Our target here was an E2 ubiquitin-conjugating enzyme from a eukaryote, one of the proteins that carry activated ubiquitin on its way to a substrate. The stretch we worked with may be one domain of it.

Target sequence: MATKRLRKEYVALQRNPVENIRAAPLENNILEWHYVITGTEGTPYEGGFYHGKLKFPPEYPMKPPSVIMCTPNGRFDINRRICLSMSDFHPETWNPLWAVGSILTGLYSFMLENKLTTGGVVTTEDAKRAYATASLEYNCKDKNFRVLFADLVRMQREKEKASAAPKEPVVIVID

The site was built mostly from the target's first helix, which runs through K4, R7, Y10, V11, Q14 and R15. Beside it lay a strand and loop, from R22 to I30, and a late segment around V147 to D151. So the surface was mixed: plenty of positive charge, with greasy patches in between.

The binder was a minibinder of 65 residues.

Starting binder sequence: NAFKEMVELLEKLEDYFDEEDYEKFGEVLQKAFDLFEKNPESFPNFKGYLKYLKVQYEEELKKMQ

In silico complex, binder last:
Amino acid sequence: MATKRLRKEYVALQRNPVENIRAAPLENNILEWHYVITGTEGTPYEGGFYHGKLKFPPEYPMKPPSVIMCTPNGRFDINRRICLSMSDFHPETWNPLWAVGSILTGLYSFMLENKLTTGGVVTTEDAKRAYATASLEYNCKDKNFRVLFADLVRMQREKEKASAAPKEPVVIVID
Amino acid sequence: NAFKEMVELLEKLEDYFDEEDYEKFGEVLQKAFDLFEKNPESFPNFKGYLKYLKVQYEEELKKMQ
Repeated sequence: MATKRLRKEYVALQRNPVENIRAAPLENNILEWHYVITGTEGTPYEGGFYHGKLKFPPEYPMKPPSVIMCTPNGRFDINRRICLSMSDFHPETWNPLWAVGSILTGLYSFMLENKLTTGGVVTTEDAKRAYATASLEYNCKDKNFRVLFADLVRMQREKEKASAAPKEPVVIVID
Repeated sequence: NAFKEMVELLEKLEDYFDEEDYEKFGEVLQKAFDLFEKNPESFPNFKGYLKYLKVQYEEELKKMQ
């Protein structure tokens, strides 16, 4: 049930992409998806690439996923579940018709608000901007990020070449 | 374009999976891999998903043996 629903959601997300949002499941576990949210112009997150996870229960879509941010960002604690109306903290407000795109759109909308929640932190805008600048380099250290978002890794490598003597790092990914 | 073609192949794969038509599923899956190999820069998120589908396909073939 969850697997078939998540396959259909993957295809739907590709057919109708959500601006500033990418998501894909792990090759060996369709119940764990990784996402990247790009920060929008005019926010302290501008230029940032925020990598995280959605962990789906076998009862999905009848039960919500857990939502986790992995990238230091100044808004959410990393590697902890975030309390959202669309996450496993609030099964009473969960709507089984919501999909990965809706969940991630809601996450980014909540990220832009200053409301406190379980899994949130309070930092300055300067700290958030510093995290945004460092975000893509940080993400490239994660094996799953490198496997799922290889084009973003190449983008980071090209930025490194533009700021230093020509050098081609070799990355070998074993699955 | 190549992106639209890939999405159409993925949609066919879901249809053939629902129909349990693994011969056609395998044919379409190969087309999707071939399209990816011709245009890897056009499909930044698809390699992992196609590998996932290949594993699912192989598991269903084992059940038929």

It met the target with two helices, helix 1 and helix 3, and the loop leading into helix 3. L10 on helix 1 covered Y10 and V11, acidic side chains nearby faced the arginines and lysines, and Y49 and Y52 on helix 3 lay over the strand and loop. I'll call the best design so far the template. One caution: structures and binding outcomes alike were computed from predicted interfaces, and nothing was measured.

We began with F17→Q. F17 sits towards the end of helix 1, where its ring rested against the target's R7. With glutamine in place, the binder was predicted to underperform the template, so the starting design stayed. The model could not settle where Q17 sat. The likely reason is that glutamine gave up the broad aromatic surface that had covered R7.

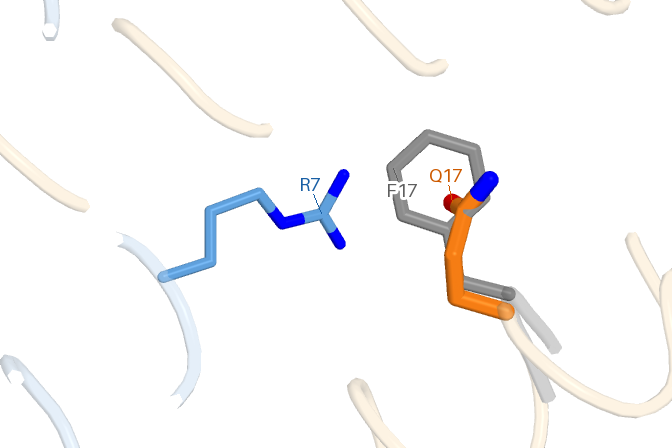
Close-up of F17→Q near target residue R7, with the old side chain in gray, the new one in orange and the target in blue. In every panel, a dashed line is a polar contact in that particular model; only those that persist from model to model count as bonds in the text.

Next came E14→N, one turn earlier on helix 1. E14 lay against the target's R7 and formed a salt bridge with it. Carrying N14, the complex was predicted to be more stable than the template, and this variant became the new template. The N14 side chain hydrogen-bonded to the backbone of R7 and stayed packed against that residue. Meanwhile the binder's D18 moved its salt bridge from K4 to R7, while L10 and E11 let go of V11. Perhaps D18 made up for the charge lost at position 14.

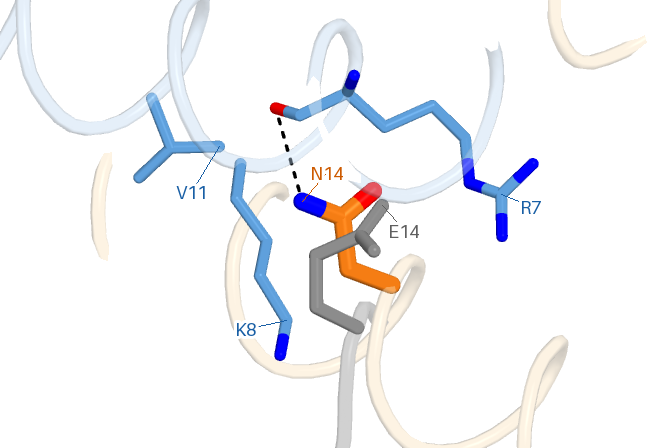
Close-up of E14→N, with target residues R7, K8 and V11.

Then two mutations together: P44→N and G48→K. P44, in the loop before helix 3, rested on the target's D151. G48, on helix 3, made only slight contact with E27. Predicted binding strength for the pair was far lower than for the template, so neither was kept. K48 did reach E27, V147 and L148, but N44 only grazed V147 and A150, and N45 lost its hydrogen bond to R22. That lost bond may have hurt, though we can't say which mutation was to blame.

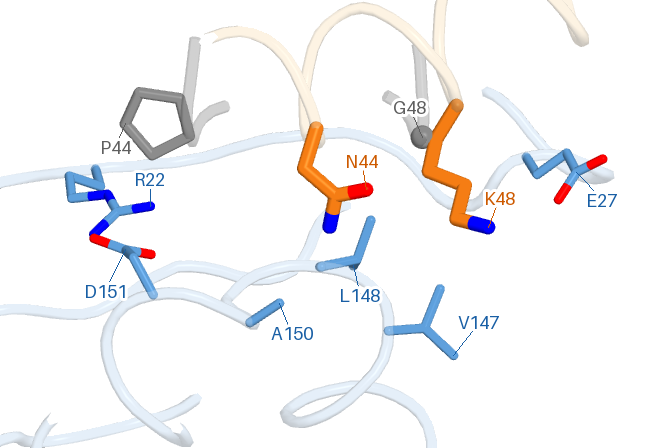
Close-up of P44→N and G48→K, with target residues R22, E27, V147, L148, A150 and D151.

Now helix 3 and Y49→M. Y49 lay across the target's Y10 and P25. The methionine variant was predicted to bind the target far worse, and we dropped it. Yet M49 still touched Y10 and P25, and N14 even gained a hydrogen bond to R7. The contacts simply don't explain this one.

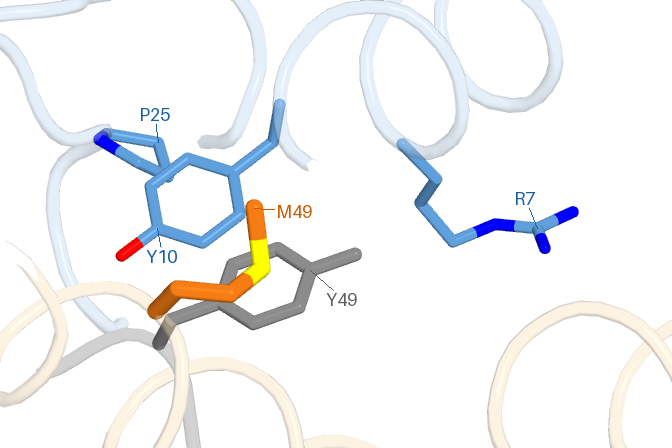
Close-up of Y49→M, with target residues R7, Y10 and P25.

At the same position we tried Y49→W, starting again from the tyrosine on Y10 and P25. With tryptophan in place, the binder was predicted to match the template, so tyrosine stayed. W49 kept both neighbors and spread onto R7 and I30, while the binder's L10 lost its contact with Y10. The gain and the loss may have roughly cancelled.

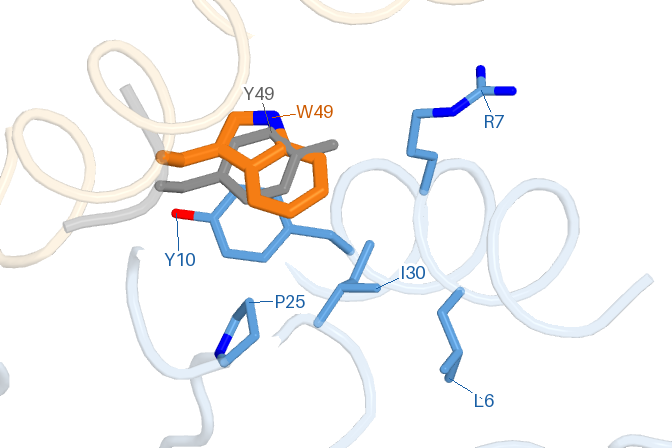
Close-up of Y49→W, with target residues L6, R7, Y10, P25 and I30.

Back on helix 1, the next variant carried D18→Q. In the template, D18 lay against K4 and held a salt bridge with R7. With Q18, the complex was predicted to be far less stable, and the mutation was not kept. Q18 stayed on K4 and hydrogen-bonded to it, but the salt bridge with R7 was gone. A neutral side chain can't replace that charge pairing, which is probably what cost us.

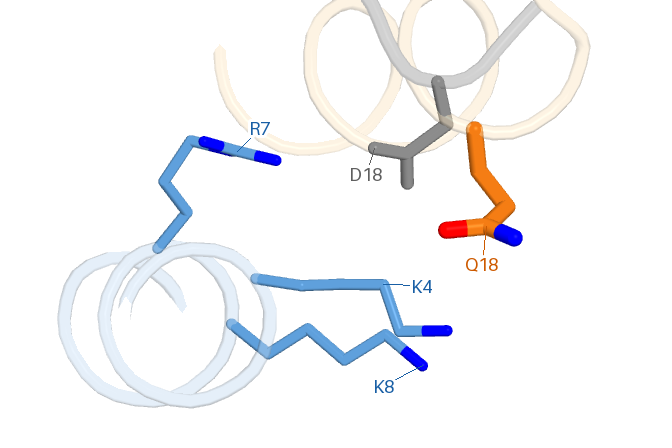
Close-up of D18→Q, with target residues K4, R7 and K8.

We returned to position 49 with Y49→S, again replacing the ring over Y10 and P25. Predicted binding strength for the serine variant was far lower than for the template, which stood unchanged. No reliable placement came out for S49, so there were no contacts to read. Serine is small and polar, and probably left that greasy surface uncovered.

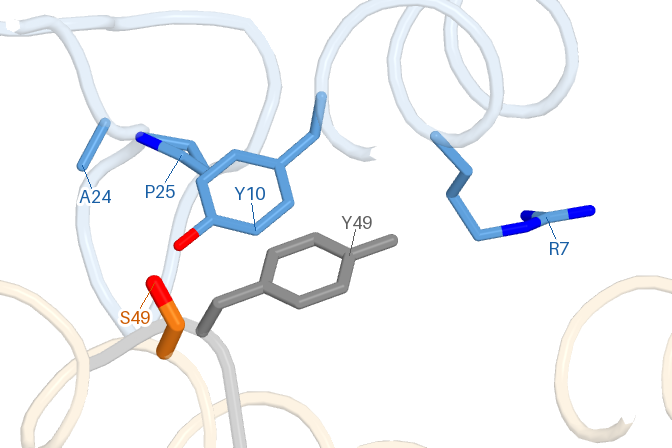
Close-up of Y49→S, laid onto the earlier design's pose, with target residues R7, Y10, A24 and P25.

The next variant was N45→Y, at the start of helix 3. N45 made two hydrogen bonds to the target, one from its backbone to Y10 and another to R22. The tyrosine variant was predicted to bind far worse, and asparagine stayed. The model gave no trustworthy position for Y45. Tyrosine is much bulkier and lacks asparagine's amide, so it may not have fitted the same spot.

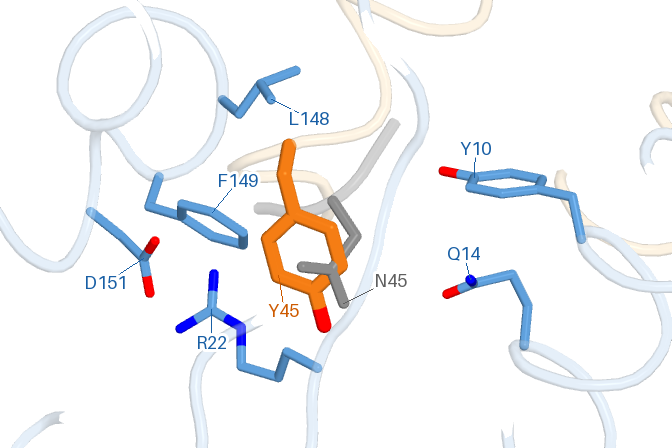
Close-up of N45→Y, with target residues Y10, Q14, R22, L148, F149 and D151.

Another pair followed on helix 1: E11→I and F17→M. E11 held a salt bridge with the target's R15, and F17 covered R7. With both in place, the binder was predicted to fall far short of the template, and both were dropped. I11 lay against V11 and R15, and M17 stayed on R7. The missing charge pairing with R15 may have contributed, but the two changes can't be separated.

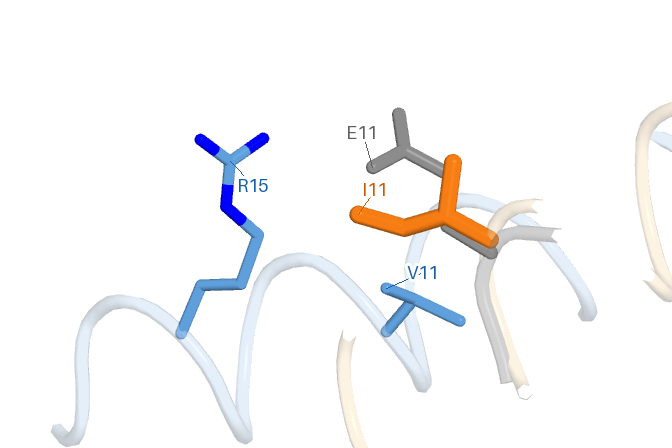
Close-up of E11→I, with target residues V11 and R15.

Next, E41→K with G48→A. E41, in the loop, formed a salt bridge with the target's R154, and G48 made its slight contact with E27. Carrying the pair, the complex was predicted to be far less stable, so the template held. Neither new side chain could be placed with confidence. Lysine has the same charge as R154, so some repulsion is plausible, but again two mutations came together.

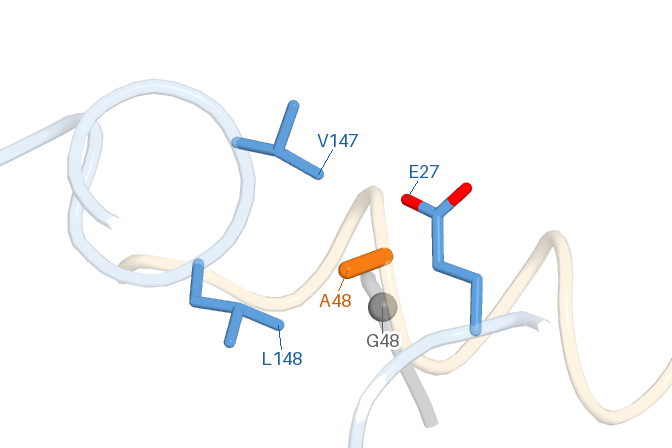
Close-up of G48→A, laid onto the earlier design's pose, with target residues E27, V147 and L148.

Then Y52→I. Y52, on helix 3, spread over the target's R7, E27 and I30. Predicted binding strength for this variant was far lower than for the template, and tyrosine stayed. I52 kept E27 and I30 and added P25 and L26, but left R7, which L53 now touched instead. Farther off, N45 turned towards L148 and lost its backbone bond to Y10, P44 left D151, and E41 lost its salt bridge with R154. Losing the aromatic ring may have unsettled this whole side of the interface.

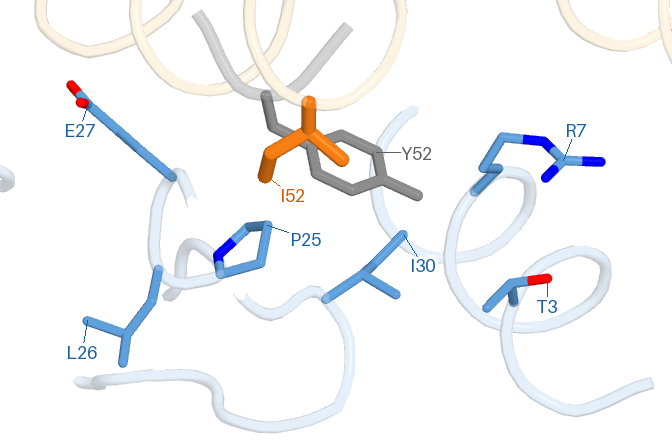
Close-up of Y52→I, with target residues T3, R7, P25, L26, E27 and I30.

The next variant was F46→D, early in helix 3. F46 lay against the target's Y10 and Q14. The aspartate variant was predicted to bind the target far better, and it became the new template. D46 hydrogen-bonded to Y10, and its neighbor N45 picked up a hydrogen bond to Q14. Both target side chains have polar groups, so a polar partner may simply suit them better than a greasy ring.

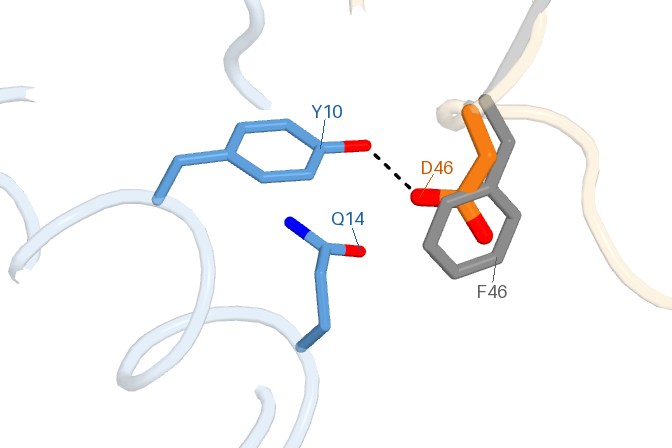
Close-up of F46→D, with target residues Y10 and Q14.

On that template we tried L10→N. L10 sat midway along helix 1, covering the target's Y10 and V11. With asparagine, the binder was predicted to perform far worse, and leucine stayed. N10 hydrogen-bonded to Q14, but the binder settled differently on the target and N45 lost its own bond to Q14. Giving up greasy cover over Y10 and V11 is the likely cost.

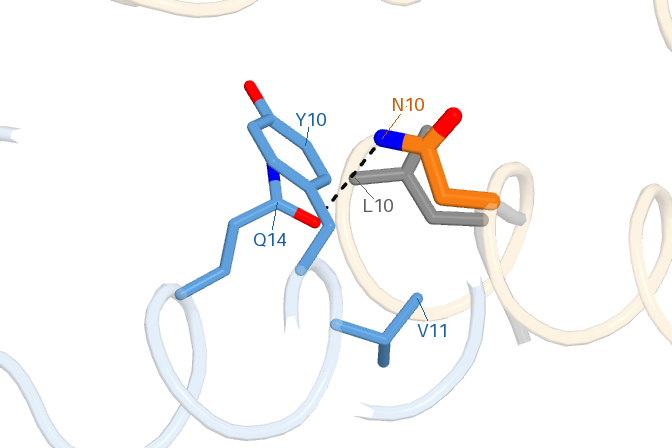
Close-up of L10→N, with target residues Y10, V11 and Q14.

Position 10 came up again in a pair, L10→K with E11→Q. L10 covered Y10 and V11, and E11 touched V11 while holding its salt bridge with R15. The complex with both mutations was predicted to be far less stable, and neither was carried forward. We got no dependable contacts for K10 or Q11. A charged side chain over a greasy patch and a neutral one facing R15 could each have hurt, and this variant can't tell us which did.

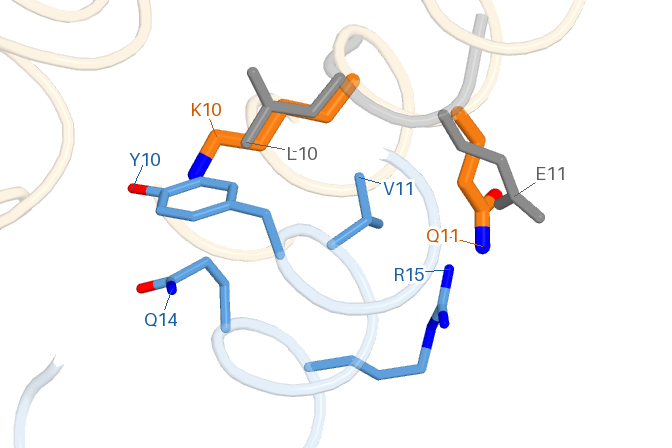
Close-up of L10→K and E11→Q, with target residues Y10, V11, Q14 and R15.

Then position 49 once more, with Y49→I. In this template Y49 touched R7 as well as Y10 and P25. Predicted binding strength was level with the template, so tyrosine stayed. I49 kept Y10 and P25 but gave up R7. Elsewhere, E8 formed a salt bridge with R15, D18 formed one with K8, and N14 hydrogen-bonded to R7. Those polar gains may have offset the smaller side chain.

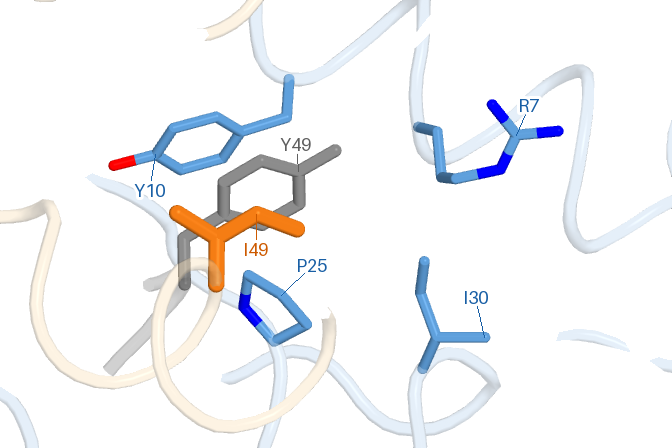
Close-up of Y49→I, with target residues R7, Y10, P25 and I30.

The next pair sat on helix 3: G48→V and V55→I. G48 made slight contact with E27 and L148, and V55 had no steady contact with the target. The double variant was predicted to bind better, and both mutations went into the new template. V48 now lay against E27, V147 and L148, and I55 reached E27. Extra nonpolar surface probably helped, but we can't divide the credit between them.

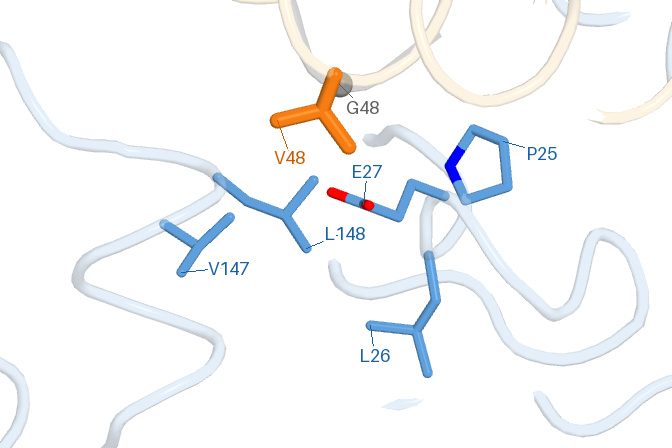
Close-up of G48→V, with target residues P25, L26, E27, V147 and L148.

From there we tried D18→E with Y52→S. D18 lay on K4 and paired with R7, and Y52 covered R7, E27 and I30. With both in place, the binder was predicted to underperform the template, which was left as it was. E18 formed salt bridges with both K4 and R7. The S52 side chain hydrogen-bonded to the backbone of E27, while L53 and Q56 both turned to R7. Since the acid kept its charge pairing, the lost tyrosine ring is a reasonable suspect, but not an isolated one.

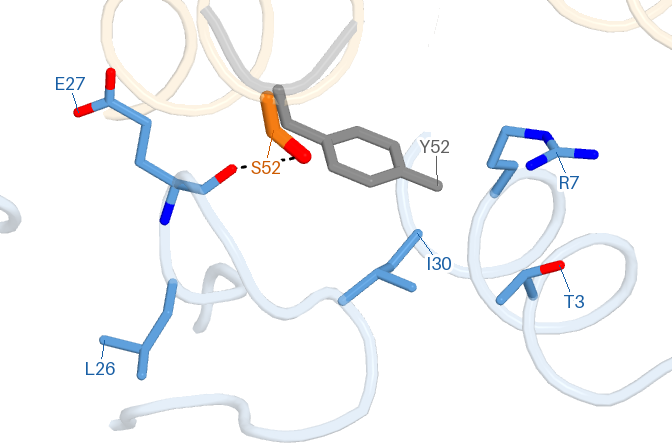
Close-up of Y52→S, with target residues T3, R7, L26, E27 and I30.

That left the template with G48→V and V55→I as the best design overall. It differed from the start by E14→N, F46→D, G48→V and V55→I, and was predicted to bind far better than the starting design.

Final binder sequence: NAFKEMVELLEKLNDYFDEEDYEKFGEVLQKAFDLFEKNPESFPNDKVYLKYLKIQYEEELKKMQ

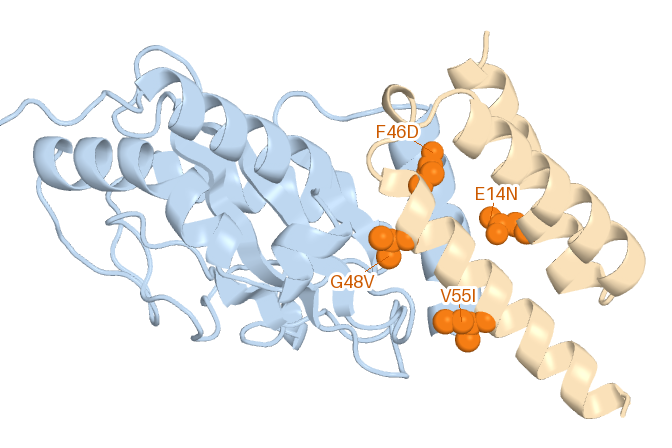
The whole final complex, with the target in pale blue, the binder in pale orange and the side chains that differ from the start as orange spheres.

So what did this target want, as far as the predictions go? On helix 1, they favored leucine at position 10, over the target's Y10 and V11, and an acid at 18, facing K4 and R7. Phenylalanine at 17 was preferred to glutamine over R7. Asparagine did better than glutamate at 14, so not every place beside an arginine called for an acid. Glutamate at 11 looked worth keeping for R15, but it was only ever changed alongside something else.

On helix 3, the predictions favored asparagine at 45 and aspartate at 46, near Y10, Q14 and R22. Position 49 accepted tyrosine, tryptophan or isoleucine over Y10 and P25, but not serine, and not methionine, for reasons we couldn't see. Tyrosine at 52 was favored over isoleucine, and probably over serine. Valine at 48 and isoleucine at 55 helped as a pair.

What to avoid, then, was polar replacements over the greasy patches and the loss of acids that pair with the target's basic residues. Lysine at 10, 41 or 48 also fared badly, though always with a second mutation, so hold that warning loosely. The loop residues P44 and E41 are best left alone until someone tests them singly.